# Reading a minibinder's interface with a GGDEF domain-containing protein

The target, a GGDEF domain-containing protein from unclassified Betaproteobacteria (possibly a single domain of it): MIEIELAEIEDRIPTYPPQAQTDIRWLVREVRKLSNLGSRHPQPPASAIYDPLTGLLSGGAYGVRFAMARARAGRNKKMFAVMSIDLPLAANVAAGALSEQEAEETLKQIAARITGCVRETDTVARIDYEKFAVILEDLAMPENAERVKQKIQAALAEPVKLGDRAARAESSISLQFYQTSRPAGSQLH

The starting minibinder, 67 residues long: DDDDDEESLLNAMALYFSGEIDKEEIKKRIKSIFSGEDDDDEDSPAFLLLEALDKNDNPFYFFFFFN

This is the structural model for those sequences.
């Protein structure tokens, strides 16, 4: 079905301006490649792993990272923590305080700031429109995670540049600590 | 080894969350990815993910808010 349509488009290529012909040939080739991939070996879209707006891990990828982090924590007998970071962007757009484009720019800047506060091996994900998650592994004590939270709080307190203006993004940050998944003697202490 | 398993698992879970494969297929793939591991290891990623899939239609919320 789609191949008939692609062949018809290819037959018409000489009727387009010369500068368009190369682009149209390339697009037909790419659509044909994608059609063949879908019929042989389904591939997940990149947006199922990475958030296309921020480049952070998606919510699905976060779930895998959480499962792996919990397994490592059980083997290493160390705690890990999840930090939840929430912003009121949807409400600010609805109230007219931000445009949709300004909210997207805010999300990109916030993502970059969070990433700059953690190690490259830590997990940073955007798991909902205005919600970020961070996984902090190999914690010896809760104070290590609290220092990272304070670093992120300070980074997010700086105004966000939105073209020729600046706005402060309110944020709500919480920590949840996890120990081993087994209820051995630790739950009795 | 963990890096190869994690990448395979990410791809499989991405297919599940995108709707390309169903719950029974993702369970099958998880078991295949970790087939060499001890089935009794409750801390294994396979055990954790399979248990979460049995308890939730959306295991993402289970992992994030479990406790």
């Amino acid at each position: 079905m789609i191949e008939i349509e692609l062949a018809e488009i290819e037959d018409r290529i000489p009727t387009y301006p010369p500068q368009a012909q190369t682009d149209i040939r390339w697009l037909v080739r790419e659509v044909r490649k994608l059609s063949n991939l879908g019929s042989r070996h389904p591939q997940p879209p990149a947006s199922a792993i990475y958030d296309p707006l921020t480049g952070l891990l998606s919510g699905g990828a976060y779930g895998v990272r959480f499962a792996m982090a919990r397994a490592r924590a059980g083997r290493n007998k160390k705690m890990f923590a999840v930090m939840s970071i929430d912003l009121p962007l949807a409400a600010n757009v609805a109230a007219g305080a931000l445009s949709e484009q300004e909210a997207e720019e805010t999300l990109k800047q916030i993502a970059a700031r969070i990433t700059g506060c953690v190690r490259e091996t830590d997990t940073v994900a955007r798991i909902d429109y205005e919600k970020f998650a961070v996984i902090l592994e190999d914690l010896a004590m809760p104070e290590n995670a609290e220092r990272v939270k304070q670093k992120i709080q300070a980074a997010l307190a700086e105004p966000v540049k939105l073209g020729d203006r600046a706005a402060r993004a309110e944020s709500s940050i919480s920590l949840q600590f996890y120990q081993t998944s087994r209820p051995a003697g630790s739950q009795l202490h | 080894d963990d890096d190869d398993d994690e990448e395979s698992l990410l791809n499989a879970m991405a297919l599940y969350f995108s709707g390309e494969i169903d719950k029974e297929e993702i369970k099958k793939r998880i078991k295949s990815i970790f087939s060499g591991e001890d089935d009794d290891d409750e801390d294994s990623p396979a055990f954790l993910l399979l248990e979460a899939l049995d308890k939730n239609d959306n295991p993402f919320y289970f992992f994030f808010f479990f406790n």

The site centers on a helical stretch of the target from G59 to R75, where small and hydrophobic residues lie among arginines. It also includes the target's proline-rich loop, H41 to P45, and strand residues around its I127.

Computation, not measurement, supplies every structure here and every verdict on binding. All swaps are in the binder, and each design is built on and compared with the best design so far.

## Design 1: E6D and E42D

Problem: E6, in helix 1, forms a salt bridge with target R65 and touches target M68; loop residue E42 grazes target R182. Do E6D and E42D give better affinity?

Solution: No, predicted affinity is far poorer, and no reliable binding pose emerges. Aspartate may be too short for the bridge, though neither swap is tested alone.

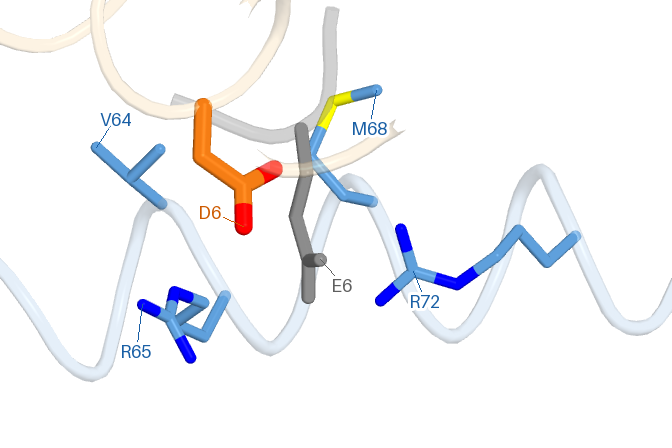
E6D, with the old side chain gray, the new one orange, and target V64, R65, M68 and R72 blue. In every panel, a dashed line is a polar contact in that particular model; the text goes by what most predictions agree on, which may be fewer bonds.

## Design 2: F60V and F63M

Problem: Loop residue F60 rests on target G59 and I127, and F63, in helix 4, on target G63. Would F60V and F63M hurt the binder's grip?

Solution: No, binding is predicted to hold steady, and the swaps are not kept. V60 loses steady contact and M63 only brushes target G59 and I127. The binder shifts, bringing its F34 onto target M68 and its F66 onto target G63, which may compensate.

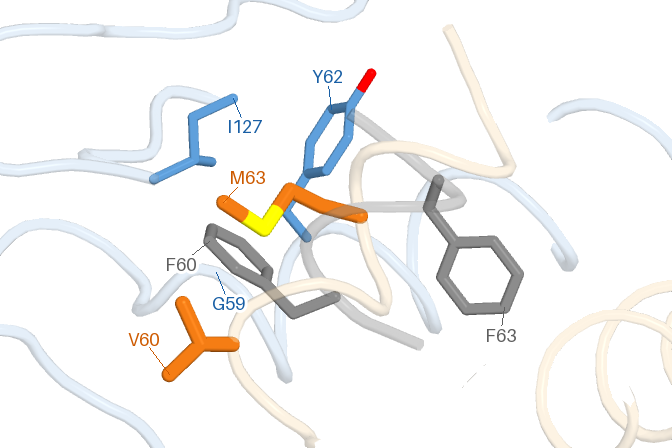
F63M and F60V near target G59, Y62 and I127, with the old binder overlaid on the new pose.

## Design 3: E6P

Problem: Imagine changing only E6, the partner of target R65 and M68, with E6P. How would affinity compare?

Solution: Predicted affinity is far lower, with no dependable pose. Proline removes the charge and probably disturbs helix 1 as well.

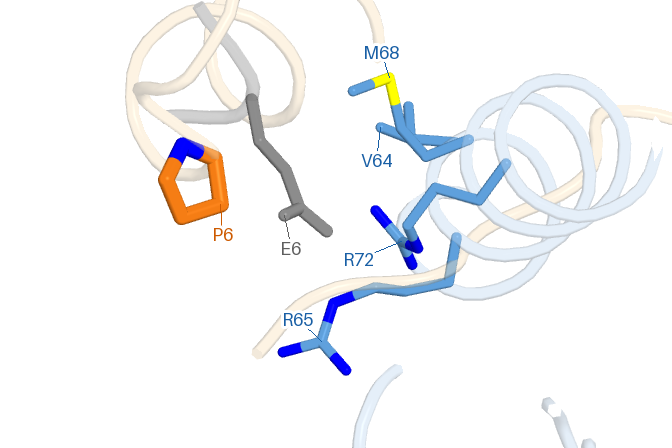
E6P overlaid on the earlier pose, near target V64, R65, M68 and R72.

## Design 4: A14L

Problem: A14, in helix 1, nestles against target P44, A48 and I49. Does A14L affect binding?

Solution: It seems to: modelled binding weakens sharply, and the binder cannot be placed reliably. Leucine is probably too large for this niche.

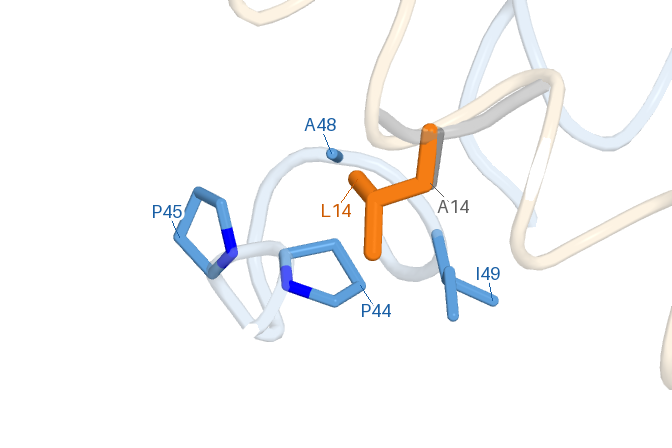
A14L overlaid on the earlier pose, near target P44, P45, A48 and I49.

## Design 5: M13I and A14V

Problem: M13 touches target V64, beside A14 in its niche. Do M13I and A14V leave binding better or worse?

Solution: Far worse in the prediction, again without a trustworthy pose. Crowding at position 14 would fit both valine and leucine, though these two beta-branched replacements may also strain the helix.

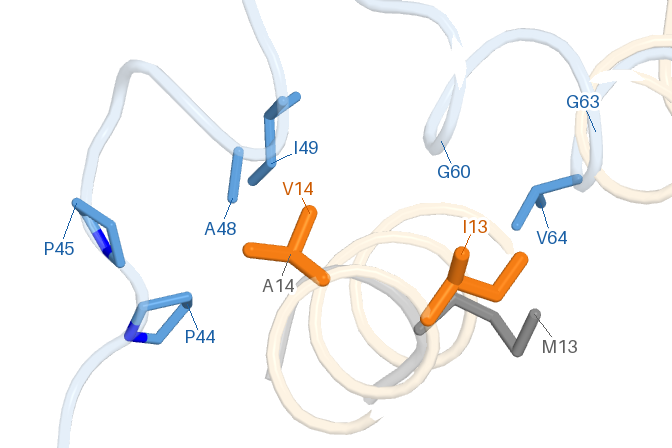
A14V and M13I overlaid on the earlier pose, near target P44, A48, I49 and V64.

## Design 6: L15Y and F64K

Problem: L15, in helix 1, lies along target P42, Q43 and P44; F64, in helix 4, meets target I127 and K131. Do L15Y and F64K enhance binding?

Solution: Yes, predicted binding improves, and both are carried forward. Y15 rests on target P44, a plausible pairing of an aromatic ring with proline, while K64 has no steady partner. In the shifted pose, E42 gains a backbone hydrogen bond to target R70, and binder F66 meets target G63. Either swap could be responsible.

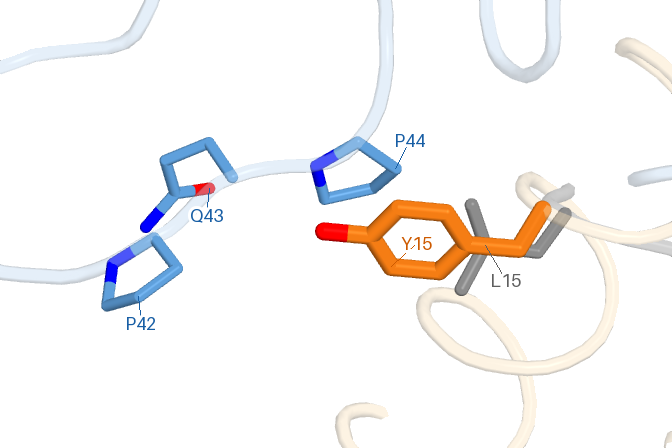
L15Y beside target P42, Q43 and P44.

## Design 7: L9F and F34Y

Problem: L9, in helix 1, contacts target V64 and M68; F34, in helix 2, skims that same methionine. Do L9F and F34Y give better affinity?

Solution: No, computed affinity is far poorer, and the pose is uncertain. A rigid ring at position 9 may crowd the target helix, but the added hydroxyl at 34 could also matter.

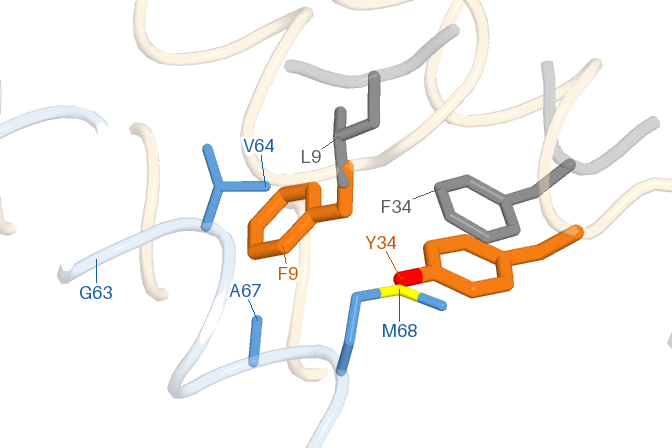
L9F and F34Y overlaid on the earlier pose, near target G63, V64, A67 and M68.

## Design 8: D5L

Problem: D5, in helix 1, has no lasting contact with the target. Would D5L hurt the binder's grip?

Solution: No, it is predicted to improve it, and the swap stays. L5 now leans on target M68, and binder F62 gains contact with target G63. Leucine likely suits the nonpolar methionine better than a charged aspartate does.

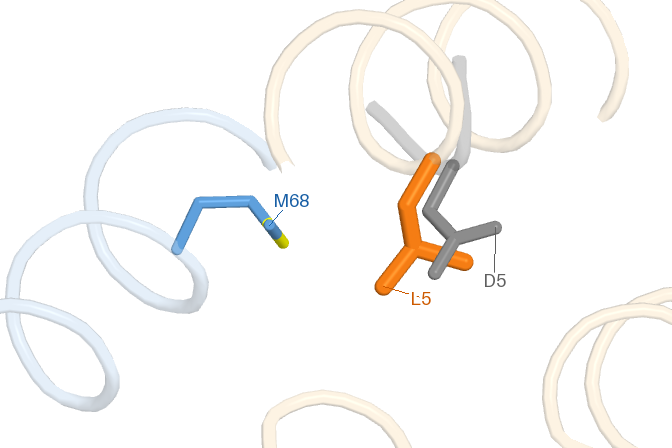
D5L beside target M68.

## Design 9: F17K and D43E

Problem: F17, in helix 1, covers target G60; loop residue D43 grazes target R70, A71 and Q187. Imagine a version with F17K and D43E. How would its affinity compare?

Solution: Predicted affinity is lower. Both new side chains make only glancing contacts, and in the shifted pose F63 leaves target G59 and D128. Lysine may be a poor substitute for a flat ring over glycine, though D43E could contribute.

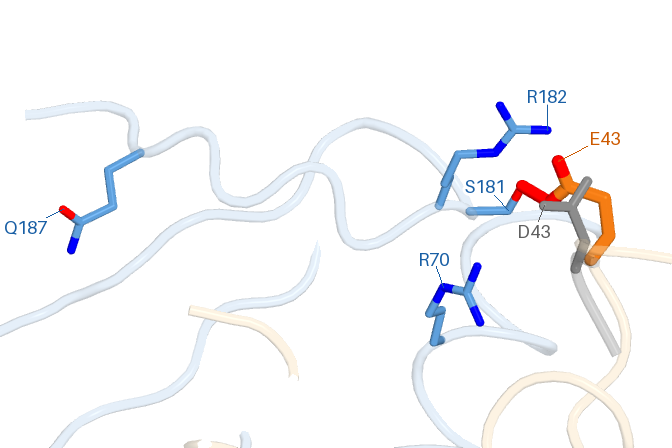
D43E near target R70, S181, R182 and Q187.

## Design 10: E42D and F66E

Problem: E42 has its backbone hydrogen bond to target R70, and binder F66, in helix 4, sits against target G63 and F66. Do E42D and F66E affect binding?

Solution: They seem to: predicted binding weakens greatly. E66 forms a salt bridge with target R70 and touches target Y178, but the pose shifts, D42 disengages and F63 loses contacts. The new bridge apparently cannot repay those losses.

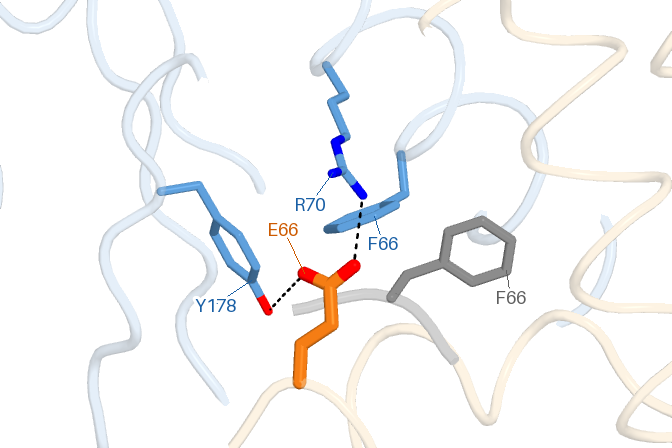
F66E near target F66, R70 and Y178, with the old binder overlaid on the new pose.

## Design 11: F47Y and N67Q

Problem: F47, in helix 3, has no steady target partner; the terminal N67 makes a backbone hydrogen bond to target Y178. Do F47Y and N67Q leave binding better or worse?

Solution: Better, as modelled, so both are kept. Y47 reaches target L188, and Q67 lies against target I127. With the pose adjusted, binder F66 meets target Y62, and D2 replaces E6 in a salt bridge with target R72. The added packing may explain the gain, which cannot be assigned to one swap.

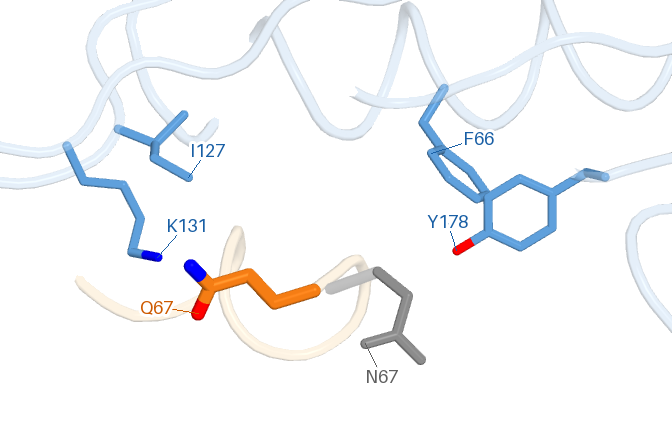
N67Q near target F66, I127, K131 and Y178.

## Design 12: E20V and L48K

Problem: Loop residue E20 brushes target G38 and H41; L48, in helix 3, presses on target F66, A67 and R70. Do E20V and L48K enhance binding?

Solution: No, they greatly reduce predicted binding. V20 finds no steady contact, and K48 retains only target R70. Repulsion between these positive charges, with lost hydrophobic packing, is a likely cause, though E20V may share the blame.

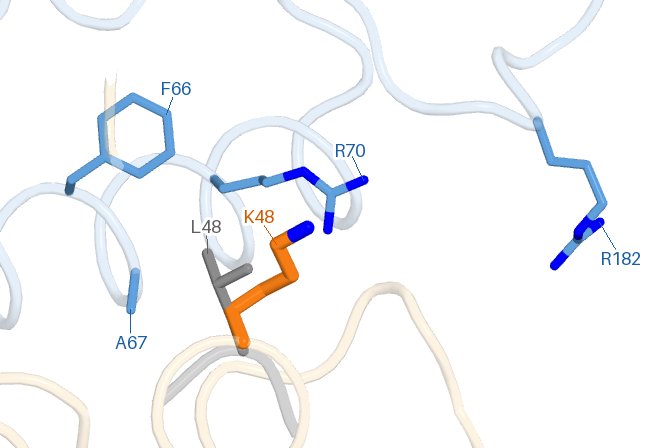
L48K near target F66, A67, R70 and R182.

## Design 13: L49M and F62L

Problem: L49, in helix 3, fits against target V64 and A67; F62, in helix 4, covers target G63. Do L49M and F62L give better affinity?

Solution: No, expected affinity is far poorer. M49 keeps only target A67, L62 loses steady contact, and L5 leaves target M68. Both swaps remain hydrophobic, suggesting that shape matters too.

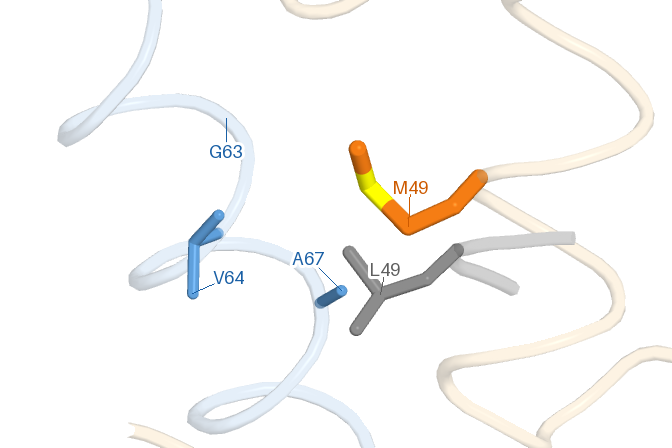
L49M beside target G63, V64 and A67.

## Design 14: F66L and Q67E

Problem: Binder F66 contacts target Y62, G63 and F66, with a backbone hydrogen bond to that tyrosine; Q67 touches target I127. Would F66L and Q67E hurt the grip?

Solution: Yes, they are predicted to weaken it. L66 loses target Y62, although E67 hydrogen-bonds to it instead. The binder shifts, and E42, L48 and L49 all lose contacts, which may outweigh the new bond.

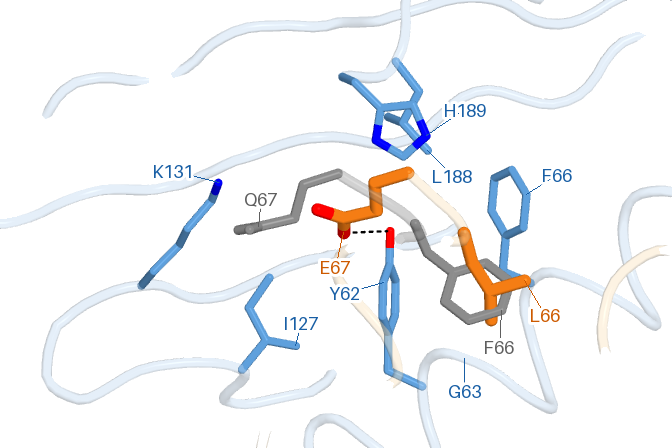
F66L and Q67E near target Y62, G63, F66 and I127.

## Design 15: F17T and Y47M

Problem: F17 lies over target G60, and Y47 against target L188. Imagine a version with F17T and Y47M. How would its affinity compare?

Solution: Computed affinity is lower. T17 just skims target A48 and G60, and M47 has no lasting contact. As in design 9, losing the ring at 17 may matter, but another ring disappears with it.

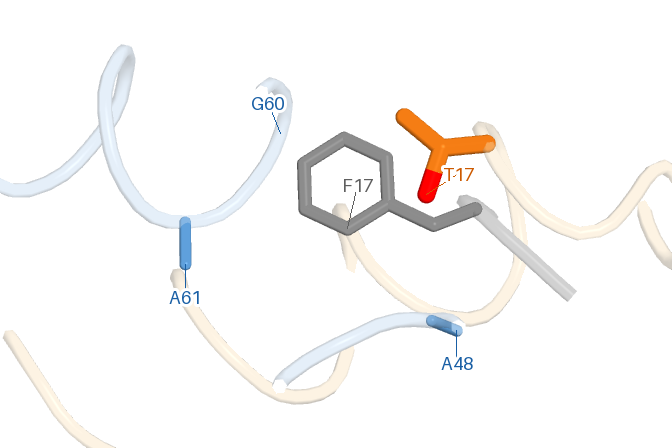
F17T near target A48, G60 and A61.

## Design 16: E42L and L49Y

Problem: E42 makes a backbone hydrogen bond to target R70, and L49 sits on target V64 and A67. Do E42L and L49Y affect binding?

Solution: They seem to: modelled binding weakens sharply. L42 merely grazes target R70. Y49 touches target V64 and hydrogen-bonds to its backbone, but the binder shifts and L5, L48 and F63 lose contacts. Tyrosine's bulk, the lost bond at 42, or both may be responsible.

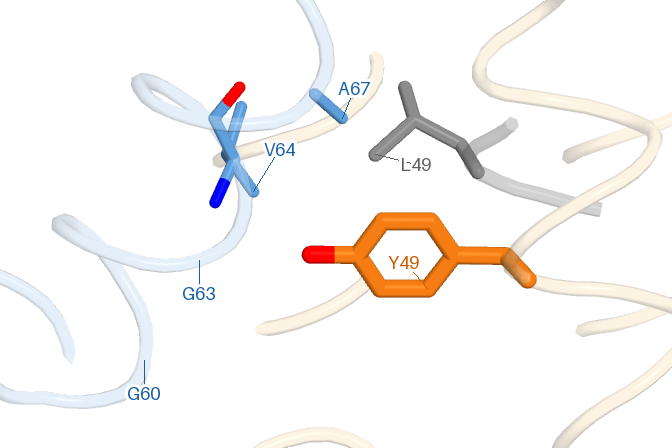
L49Y near target G60, G63, V64 and A67.

## Design 17: F60K

Problem: Loop residue F60 now rests on target V31. Does F60K leave binding better or worse?

Solution: Better, by prediction, and the swap is kept. K60 has no steady target contact, and L9 loses target V64, so the contacts do not explain the gain.

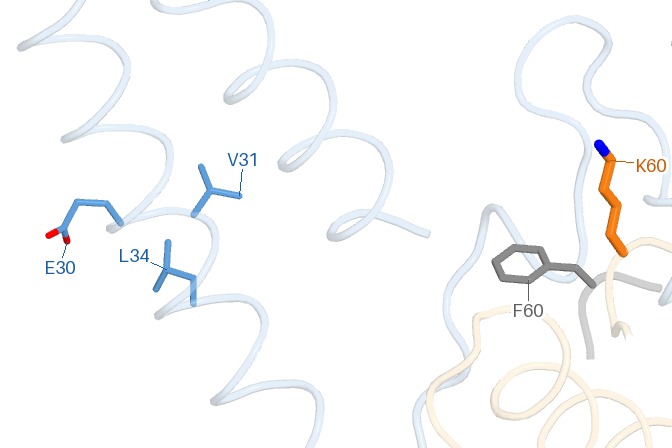
F60K near target E30, V31 and L34.

## Design 18: L49E

Problem: L49 still lies against target V64 and A67. Does L49E enhance binding?

Solution: No, predicted binding falls steeply, and no credible pose remains. Burying a carboxylate against this nonpolar patch is probably too costly.

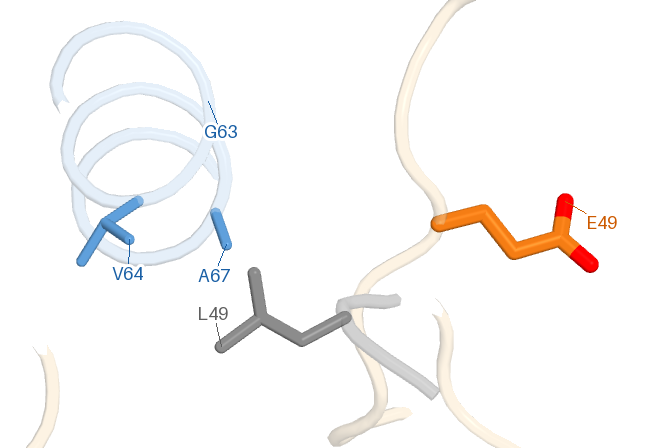
L49E overlaid on the earlier pose, near target G63, V64 and A67.

## The resulting binder

The overall best is design 17: DDDDLEESLLNAMAYYFSGEIDKEEIKKRIKSIFSGEDDDDEDSPAYLLLEALDKNDNPKYFFKFFQ

It carries D5L, L15Y, F47Y, F60K, F64K and N67Q. Its interface is modelled with confidence, and it is predicted to bind far better than the starting design.

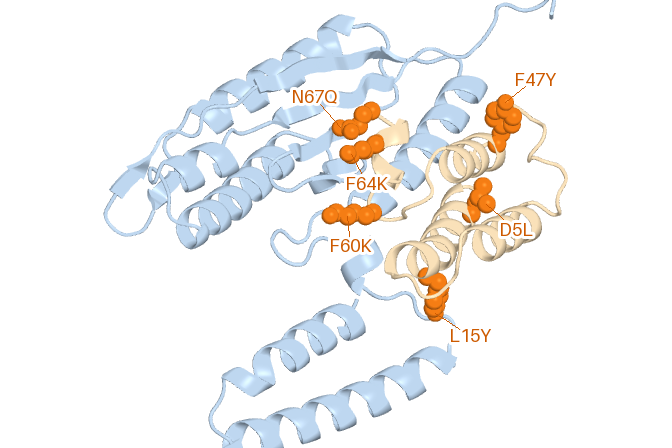
The whole final complex, with the target pale blue, the binder pale orange, and side chains that differ from the start as orange spheres.

## What this target wants

The predictions favor closely fitted hydrophobic side chains along the target helix: L5 on target M68, L10 and M13 on target V64, and L48 and L49 around target A67. They favor aromatic rings at binder positions 17, 62 and 66, over target G60, Y62 and G63, although that evidence comes from paired swaps. Near the target's proline-rich loop, they favor a small alanine at 14 and accommodate tyrosine at 15.

At the edges, acidic D2 pairs with target R72 and R75, E6 pairs with target R65, and E42 makes a backbone hydrogen bond to target R70. Binder positions 60 and 64 accept lysine and need no steady contact.

The predictions argue against extra bulk at 14, proline at 6 and charge at 49. Less directly, they discourage a shorter acid at 6, a ring at 9 or 49, and lysine at 48 beside target R70. They favor preserving the existing fit over trading it for a new salt bridge or hydrogen bond.